The target is chorismate mutase from Streptomyces: MTTTTTATPATTATDRPAERTGARTPEAAELIGGARERIDALDDRIIGLVQERIAVSAVIQEARISSGGRRVNLSREMEILSHYRDALGAPGTSLAMTLLELSRGRV

The starting design is a 93-residue minibinder: SLFEGLSEEELRAAIEEARSKTLLPQFKKLIYEVEPEGGLEFEAFLKAGRFFFEAIAPSEWRKLGEFLREVAERNFPEHLDQVEALIQEFLSQ

Backbone model:
């Protein structure tokens, strides 16, 4: 029974390690925790690269429009889709479609 | 698990179909974005059509073919035979 008033009770071992990692041993929990930190860092970099890609794409679209061209170039879009499919397979096609939609959705 | 009771083949087919049902609307949106700006060139359109036939499950090929025919009738009436040939290449499988 938790009779302490506002003090934060100690978290039981079964509540904390299993809930945070899903692991059933301290060794697995530590490994998963470390790997998750690396995944979080990778995701931050990926998000930053996507944001940069959107910005670069906007510059290209503006240059095309300013020169009298069209904002979207279908042939180039297909090159990008092929590149992602070749590198990552069918999920790569889906990823590239989303990236391209993000880039076209601005202005 | 969410997929309990499915064989490996049934699971793979379900995933491919779900992906196809997302990809086809996305392709349509791309074409609708390009078409009004006058950027729809036939060679790029035909290449895109083939790409998406290869990217989606056979269960969705008829819908893709109907869309390609509709776009080609509006934009490339002189190339309809090439578009029909592409469509039949896949639907005849």
């Amino acid at each position: 029974m938790t009779t302490t008033t506002t003090a934060t009770p100690a978290t039981t071992a079964t509540d904390r390690p299993a809930e945070r990692t899903g692991a059933r041993t301290p060794e697995a929990a530590e490994l998963i925790g470390g790997a998750r930190e690396r995944i979080d860092a990778l995701d931050d970099r990926i998000i930053g690269l996507v944001q940069e890609r959107i910005a670069v794409s906007a510059v290209i679209q503006e240059a095309r429009i300013s020169s009298g061209g069209r904002r979207v170039n279908l042939s180039r879009e297909m090159e990008i889709l092929s590149h992602y499919r070749d590198a990552l397979g069918a999920p790569g096609t889906s990823l590239a479609m989303t990236l391209l939609e993000l880039s076209r959705g601005r202005v | 698990s969410l997929f309990e009771g499915l064989s490996e083949e049934e699971l793979r087919a379900a995933i491919e179909e779900a992906r196809s049902k997302t990809l086809l609307p996305q392709f349509k949106k791309l074409i609708y974005e390009v078409e009004p700006e006058g950027g729809l060139e036939f060679e790029a359109f035909l290449k895109a059509g083939r790409f998406f036939f290869e990217a989606i499950a056979p269960s969705e090929w008829r819908k893709l073919g109907e869309f390609l025919r509709e776009v080609a009738e509006r934009n490339f009436p002189e190339h309809l035979d090439q578009v029909e040939a592409l469509i039949q290449e896949f639907l005849s499988q």

The target site runs from a loop (Arg70 to Val72) across a helical surface where hydrophobic Leu74, Met78, Leu81 and Met97 lie among charged residues such as Arg85, Glu101 and Arg104. The binder covers it with its first two helices. Below, residues numbered 68 or higher are the target's, and the rest are the binder's.

Every structure and outcome here is computed, not measured. Each mutant is compared with its parent sequence, the best design so far.

## Mutant 1

Binder Arg19 rests against target Ala90 and Pro91, while Phe45 grazes Leu74. Would you classify Arg19Lys with Phe45Leu as affinity-enhancing, affinity-reducing or neutral?

Prediction: Strongly affinity-reducing. No reliable complex emerges. Both side chains shrink and may give up useful packing, but their effects cannot be separated.

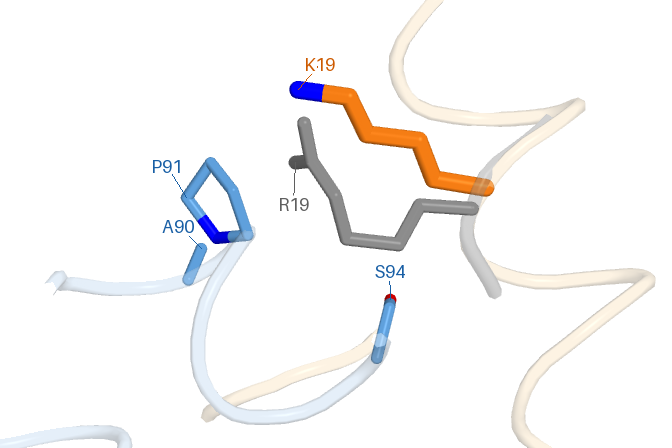
Arg19Lys is shown near Ala90, Pro91 and Ser94, with the old side chain gray, the new one orange and target residues blue. Only one of the repeated predictions is pictured each time, with dashes for its possible hydrogen bonds; the text counts only contacts that most of the models share.

## Mutant 2

Lys29, in the first helix, hardly reaches target Glu101, and Ala44, in the second, touches Leu74. What is the net effect of Lys29Arg with Ala44Val?

Prediction: A net gain in binding, and this becomes the parent sequence. Arg29 forms a salt bridge with Glu101, and Val44 meets both Leu74 and Ser75, perhaps filling space that alanine left empty. Elsewhere, Val34 gains contact with Leu74, while Glu37 loses its salt bridge to Arg71.

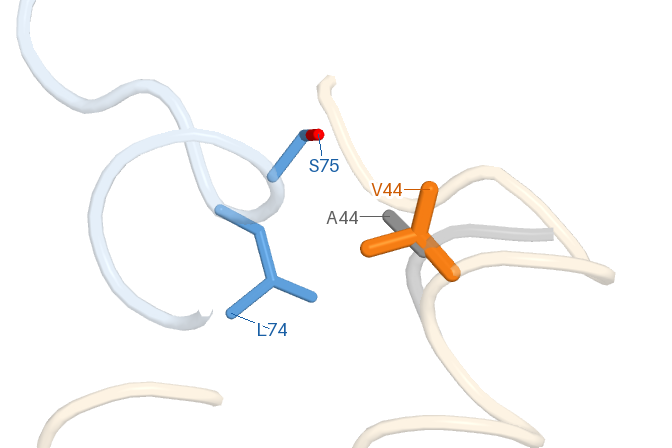
Ala44Val is shown beside target Leu74 and Ser75.

## Mutant 3

Arg29Glu and Val44Phe replace those same partners of target Glu101, Leu74 and Ser75. Do they favour binding or disfavour it?

Prediction: They disfavour it. The salt bridge disappears, as does the hydrogen bond from Gln26 to Thr98. Glu101 may repel Glu29, and Phe44 reaches no new partners despite its bulk.

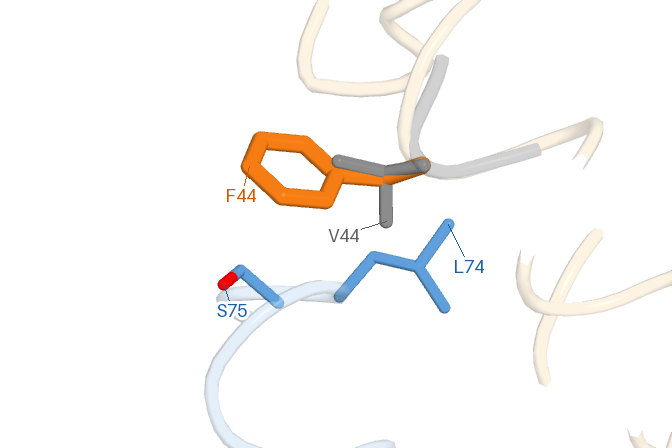
Val44Phe is shown beside target Leu74 and Ser75.

## Mutant 4

Arg19 lies against target Ala90, Pro91 and Ser94, while Gln26 contacts Met97 and Glu101 and hydrogen-bonds to Thr98. What consequence do Arg19Met and Gln26Ser have?

Prediction: Binding becomes weaker. Met19 only brushes Pro91 and Ser94. Ser26 hydrogen-bonds to Glu101, but seems too short to replace glutamine's other contacts.

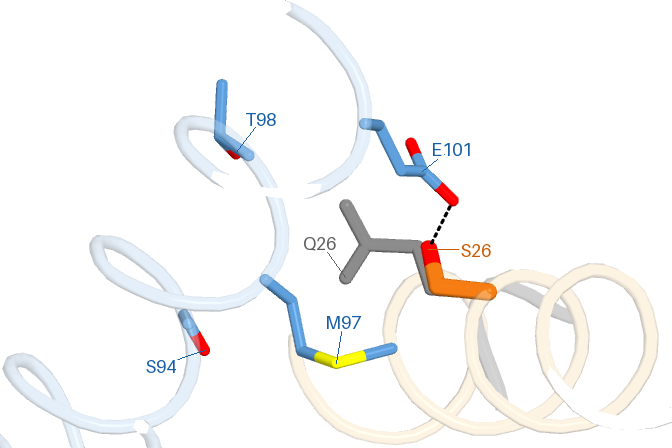
Gln26Ser appears with target Ser94, Met97, Thr98 and Glu101.

## Mutant 5

Arg19 sits by target Pro91, Ile31 skims Leu74, Glu37 hydrogen-bonds to the target loop, and Phe52 covers Met78, Leu81 and Met97. Is it true that Arg19Leu, Ile31Lys, Glu37Met and Phe52Asp together would impair recognition?

Prediction: True, and severely. The binder finds no convincing position. One plausible cause is the charge of Asp52, which a hydrophobic patch cannot compensate.

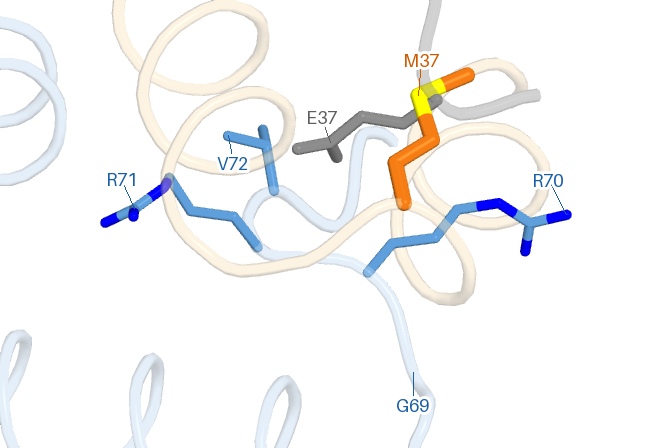
Glu37Met, overlaid on the parent's pose, appears with target Gly69, Arg70, Arg71 and Val72.

## Mutant 6

Along the first helix, Arg19 meets target Pro91, Leu23 meets Thr93 and Met97, Arg29 pairs with Glu101, and Glu33 touches Val72. What are Arg19Lys, Leu23Ser, Arg29Met and Glu33Ser likely to do to binding?

Prediction: Likely diminish it greatly. No dependable arrangement is found, possibly because packing and charge pairing are stripped from the helix together.

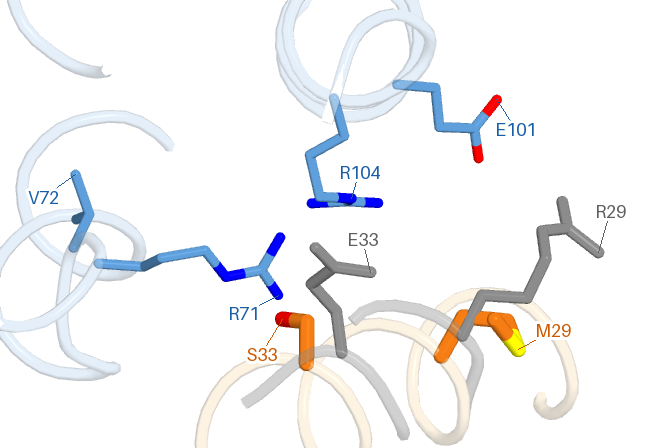
Glu33Ser and Arg29Met appear with target Arg71, Val72, Glu101 and Arg104.

## Mutant 7

Arg19 and Leu23 contact the target between Ala90 and Met97, Ala48 touches Met78, and Phe51 spans Met78, Leu81, Ser82, Arg85 and Thr93. How would you classify the combination of Arg19His, Leu23Pro, Ala48Asp and Phe51His?

Prediction: Strongly affinity-reducing. The binder cannot be placed with confidence. Proline may distort the first helix, while aspartate and histidine probably suit the hydrophobic surface poorly.

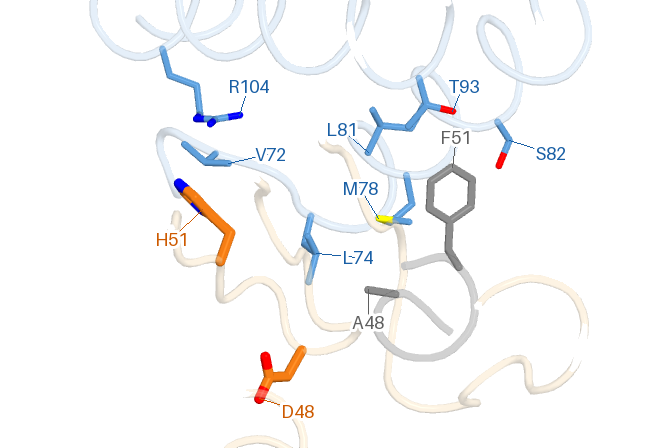
Phe51His and Ala48Asp, overlaid on the parent's pose, appear with target residues including Leu74, Met78 and Leu81.

## Mutant 8

Leu30 nestles against target Leu74, Glu77 and Arg104, while Arg19, Glu37 and Phe51 engage Pro91, the loop and the Met78 patch respectively. Do Arg19Val, Leu30Tyr, Glu37Gly and Phe51Ile favour or disfavour binding?

Prediction: They disfavour it heavily. No credible complex forms. Tyrosine may crowd leucine's space, and the other replacements all shorten contacting side chains.

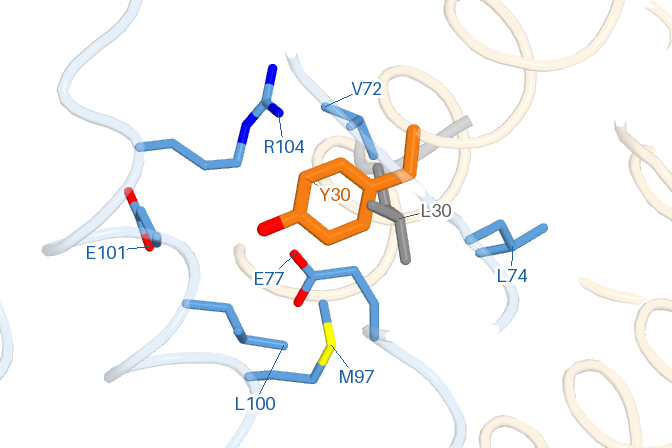
Leu30Tyr is shown among target residues including Leu74, Glu77 and Arg104.

## Mutant 9

Neither Tyr32 in the first helix nor Phe45 in the second touches the target consistently in the parent sequence. What is the net effect of Tyr32Arg with Phe45Trp?

Prediction: A net gain in binding, and both mutations are carried forward. Neither new residue makes a lasting target contact, although Ile31 now settles against Leu74. The benefit may be indirect.

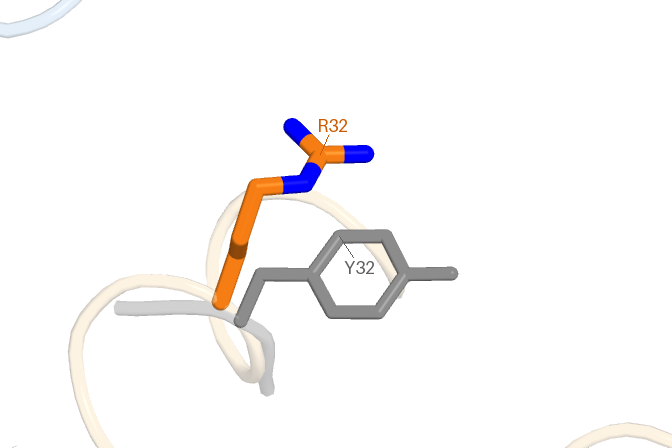
Tyr32Arg is shown, with no target residue near enough to draw.

## Mutant 10

Glu37 and Gly38 hydrogen-bond to the target loop, Val44 contacts Leu74 and Ser75, and Ala48 contacts Met78. What follows from Glu37Asp, Gly38Tyr, Val44Met and Ala48Gly?

Prediction: Binding becomes much weaker. The binder's placement is uncertain. Losing glycine could strain its loop, while adding one could loosen its second helix.

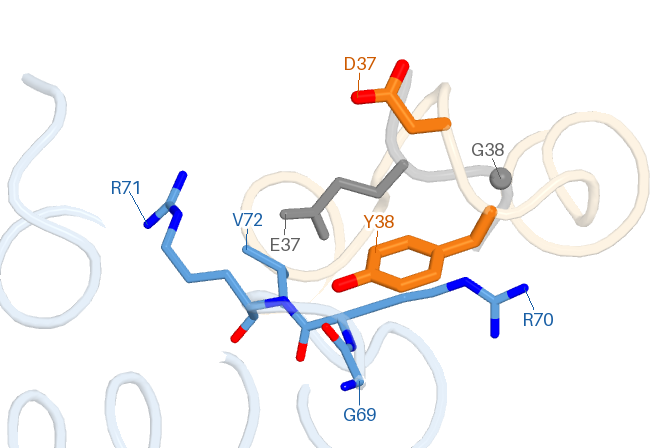
Glu37Asp and Gly38Tyr, overlaid on the parent's pose, appear with target Gly69 through Val72.

## Mutant 11

Arg29 pairs with target Glu101, and Glu54, in the second helix, just reaches Arg85. Suppose someone says that Arg29Val with Glu54Tyr would impair recognition. True?

Prediction: True, recognition would be badly impaired. No trustworthy structure is available to explain why. Both mutations remove charges that complement the target, and valine is also less suited to a helix than arginine.

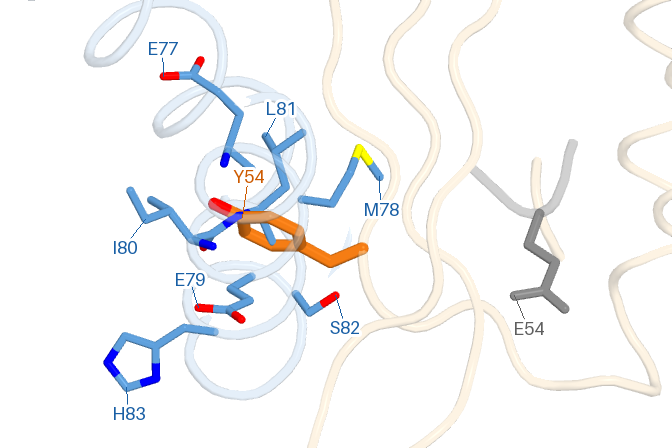
Glu54Tyr, overlaid on the parent's pose, appears with target Glu77 through His83.

## Mutant 12

Leu11 and Pro36 in the first helix, Lys47 in the second and Ala57 in a loop all lack persistent target contacts. What are Leu11Arg, Pro36Arg, Lys47Ala and Ala57Val likely to do to binding?

Prediction: Likely enhance it, so all four join the parent sequence. The new residues also stay off the target, though Glu33 gains contact with Val72. The contacts explain little here, but replacing proline may steady the helix.

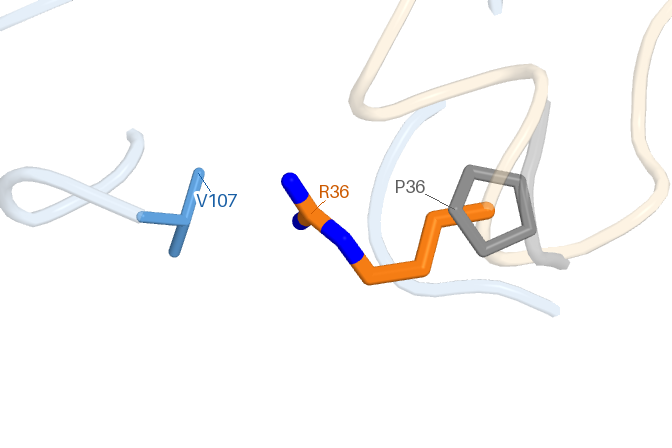
Pro36Arg is shown with target Val107.

## Mutant 13

Leu23 contacts target Thr93 and Met97, Gln26 bonds to Thr98, Val44 meets Leu74 and Ser75, and Phe52 covers Met78, Leu81 and Met97. Are Leu23Tyr, Gln26Arg, Val44Ala and Phe52Leu together affinity-enhancing, affinity-reducing or neutral?

Prediction: Affinity-reducing. Tyr23 hydrogen-bonds to the backbone of Ala90 and Ser94, and Arg26 bonds to Ser94 and Thr98 and takes over the Glu101 salt bridge from Arg29. However, Ala44 and Leu52 scarcely reach the target. The added polar bonds apparently fail to repay the lost hydrophobic packing.

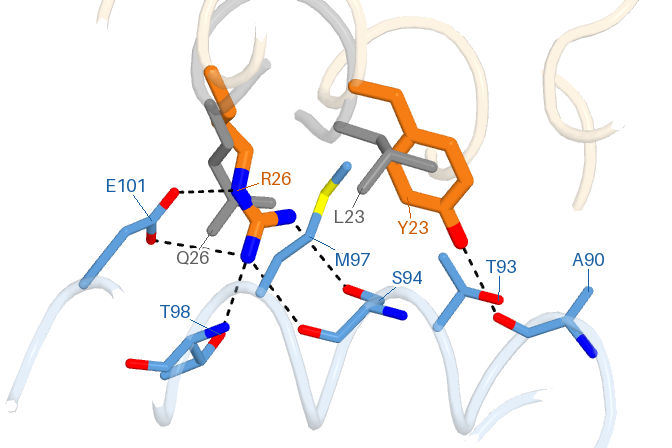
Gln26Arg and Leu23Tyr appear with target Ala90, Thr93, Ser94, Met97, Thr98 and Glu101.

## Mutant 14

Gly39, in the binder's loop, lightly touches target Arg70, and Trp45 grazes Leu74. What is the net effect of Gly39Gln with Trp45Met?

Prediction: A net loss in binding. Gln39 hydrogen-bonds to Arg70, but the Gly38 backbone no longer does. Met45 still only grazes Leu74, while Leu30 loses Glu77 and Val44 loses Ser75, suggesting a subtly shifted fit.

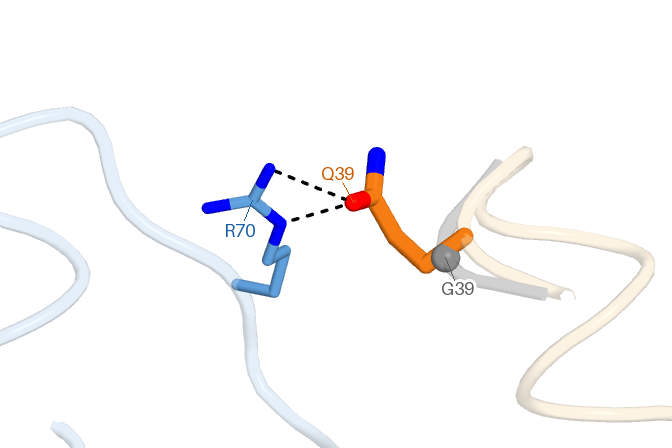
Gly39Gln is shown beside target Arg70.

## Mutant 15

Arg19 contacts target Ala90, Pro91 and Ser94, and Phe51 lies across the patch around Met78 and Leu81. Do Arg19Tyr and Phe51Ser favour binding or disfavour it?

Prediction: They strongly disfavour it. Tyr19 keeps Pro91 and Ser94, but Ser51 merely brushes Met78 and Arg85. Losing the broad aromatic ring at 51 is a likely cause, though the mutation at 19 may contribute.

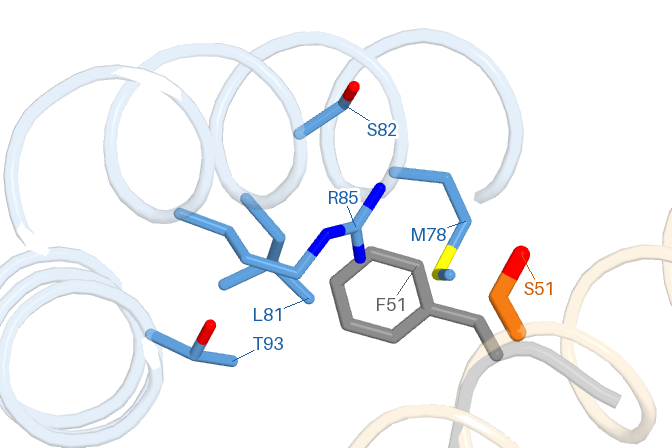
Phe51Ser appears with target Met78, Leu81, Ser82, Arg85 and Thr93.

## Mutant 16

Arg29 forms its salt bridge with target Glu101, whereas Arg32 has no regular target partner. What consequence do Arg29Lys and Arg32Leu have?

Prediction: Essentially none, and the parent sequence is kept. Neither new residue holds onto the target, and the Gln26 bond to Thr98 and Glu33 contact with Val72 lapse. The contacts do not explain this tolerance; the salt bridge may be dispensable, or Leu32 may compensate.

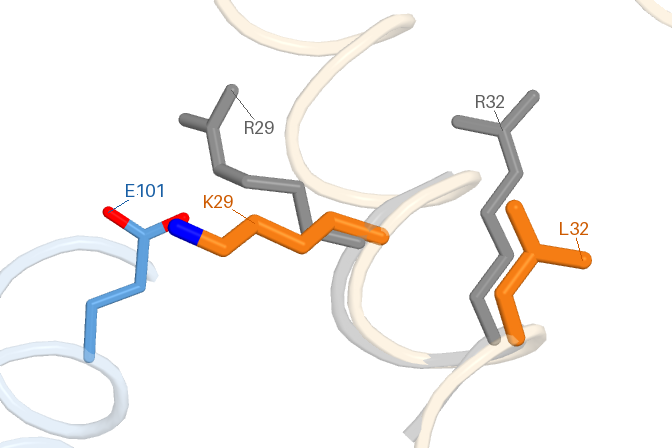
Arg29Lys and Arg32Leu are shown with target Glu101.

## Mutant 17

Gly39 and Trp45 make only glancing contact with target Arg70 and Leu74, respectively. Is it true that Gly39Tyr with Trp45Met would impair recognition?

Prediction: True. Tyr39 leans on Arg70, but Glu37 loses its backbone bond there, Leu30 and Val34 lose some packing, and binder Arg36 nears the like-charged Arg71. The loop may need glycine, although both mutants at 39 share Trp45Met, which could equally be responsible.

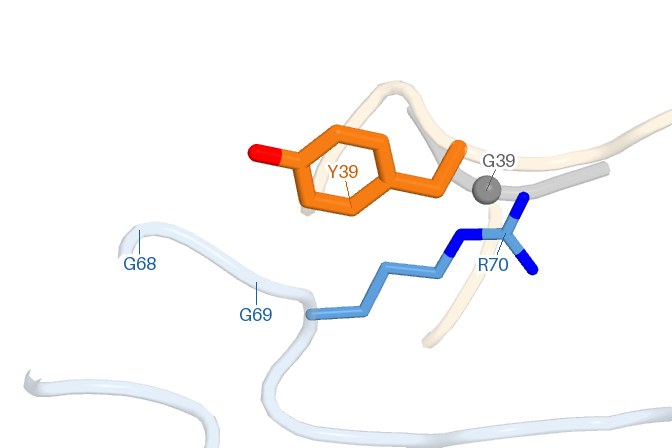
Gly39Tyr appears with target Gly68, Gly69 and Arg70.

## What the target wants

The best design is mutant 12, predicted to be far better than the start: SLFEGLSEEERRAAIEEARSKTLLPQFKRLIREVEREGGLEFEVWLAAGRFFFEAIVPSEWRKLGEFLREVAERNFPEHLDQVEALIQEFLSQ

It carries Leu11Arg, Lys29Arg, Tyr32Arg, Pro36Arg, Ala44Val, Phe45Trp, Lys47Ala and Ala57Val, and its interface is modelled with confidence.

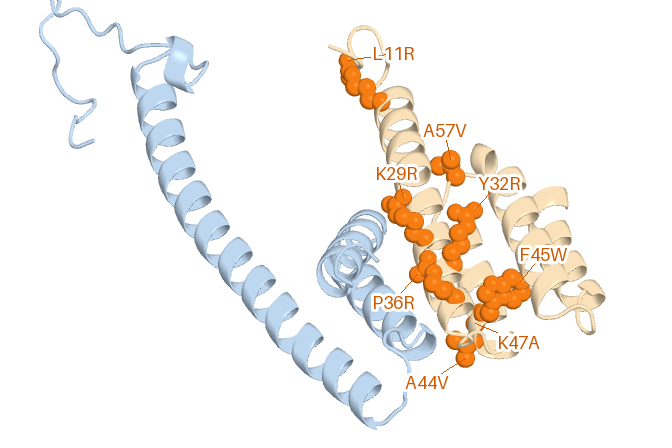
The final complex shows the target in pale blue and the binder in pale orange, with side chains changed from the start as orange spheres.

The predictions favour a hydrophobic centre: aromatic Phe51 and Phe52 over target Met78 and Leu81, small Ala48 beside them, Leu23 on Met97, and aliphatic Leu30, Ile31, Val34 and Val44 around Leu74. At the rim they favour long polar side chains, with Arg19 by Pro91, Gln26 bonding to Thr98, and Glu37 joining the Gly38 backbone in holding the target loop. Position 29, near Glu101, fares best with a positive residue.

They disfavour shrinking the central side chains, placing acids against the hydrophobic patch, and trading packing for extra hydrogen bonds. Gly39 and Trp45 appear best left together, while positions off the interface offer room for improvement. Because every mutation came with others, these preferences remain inferences from combinations.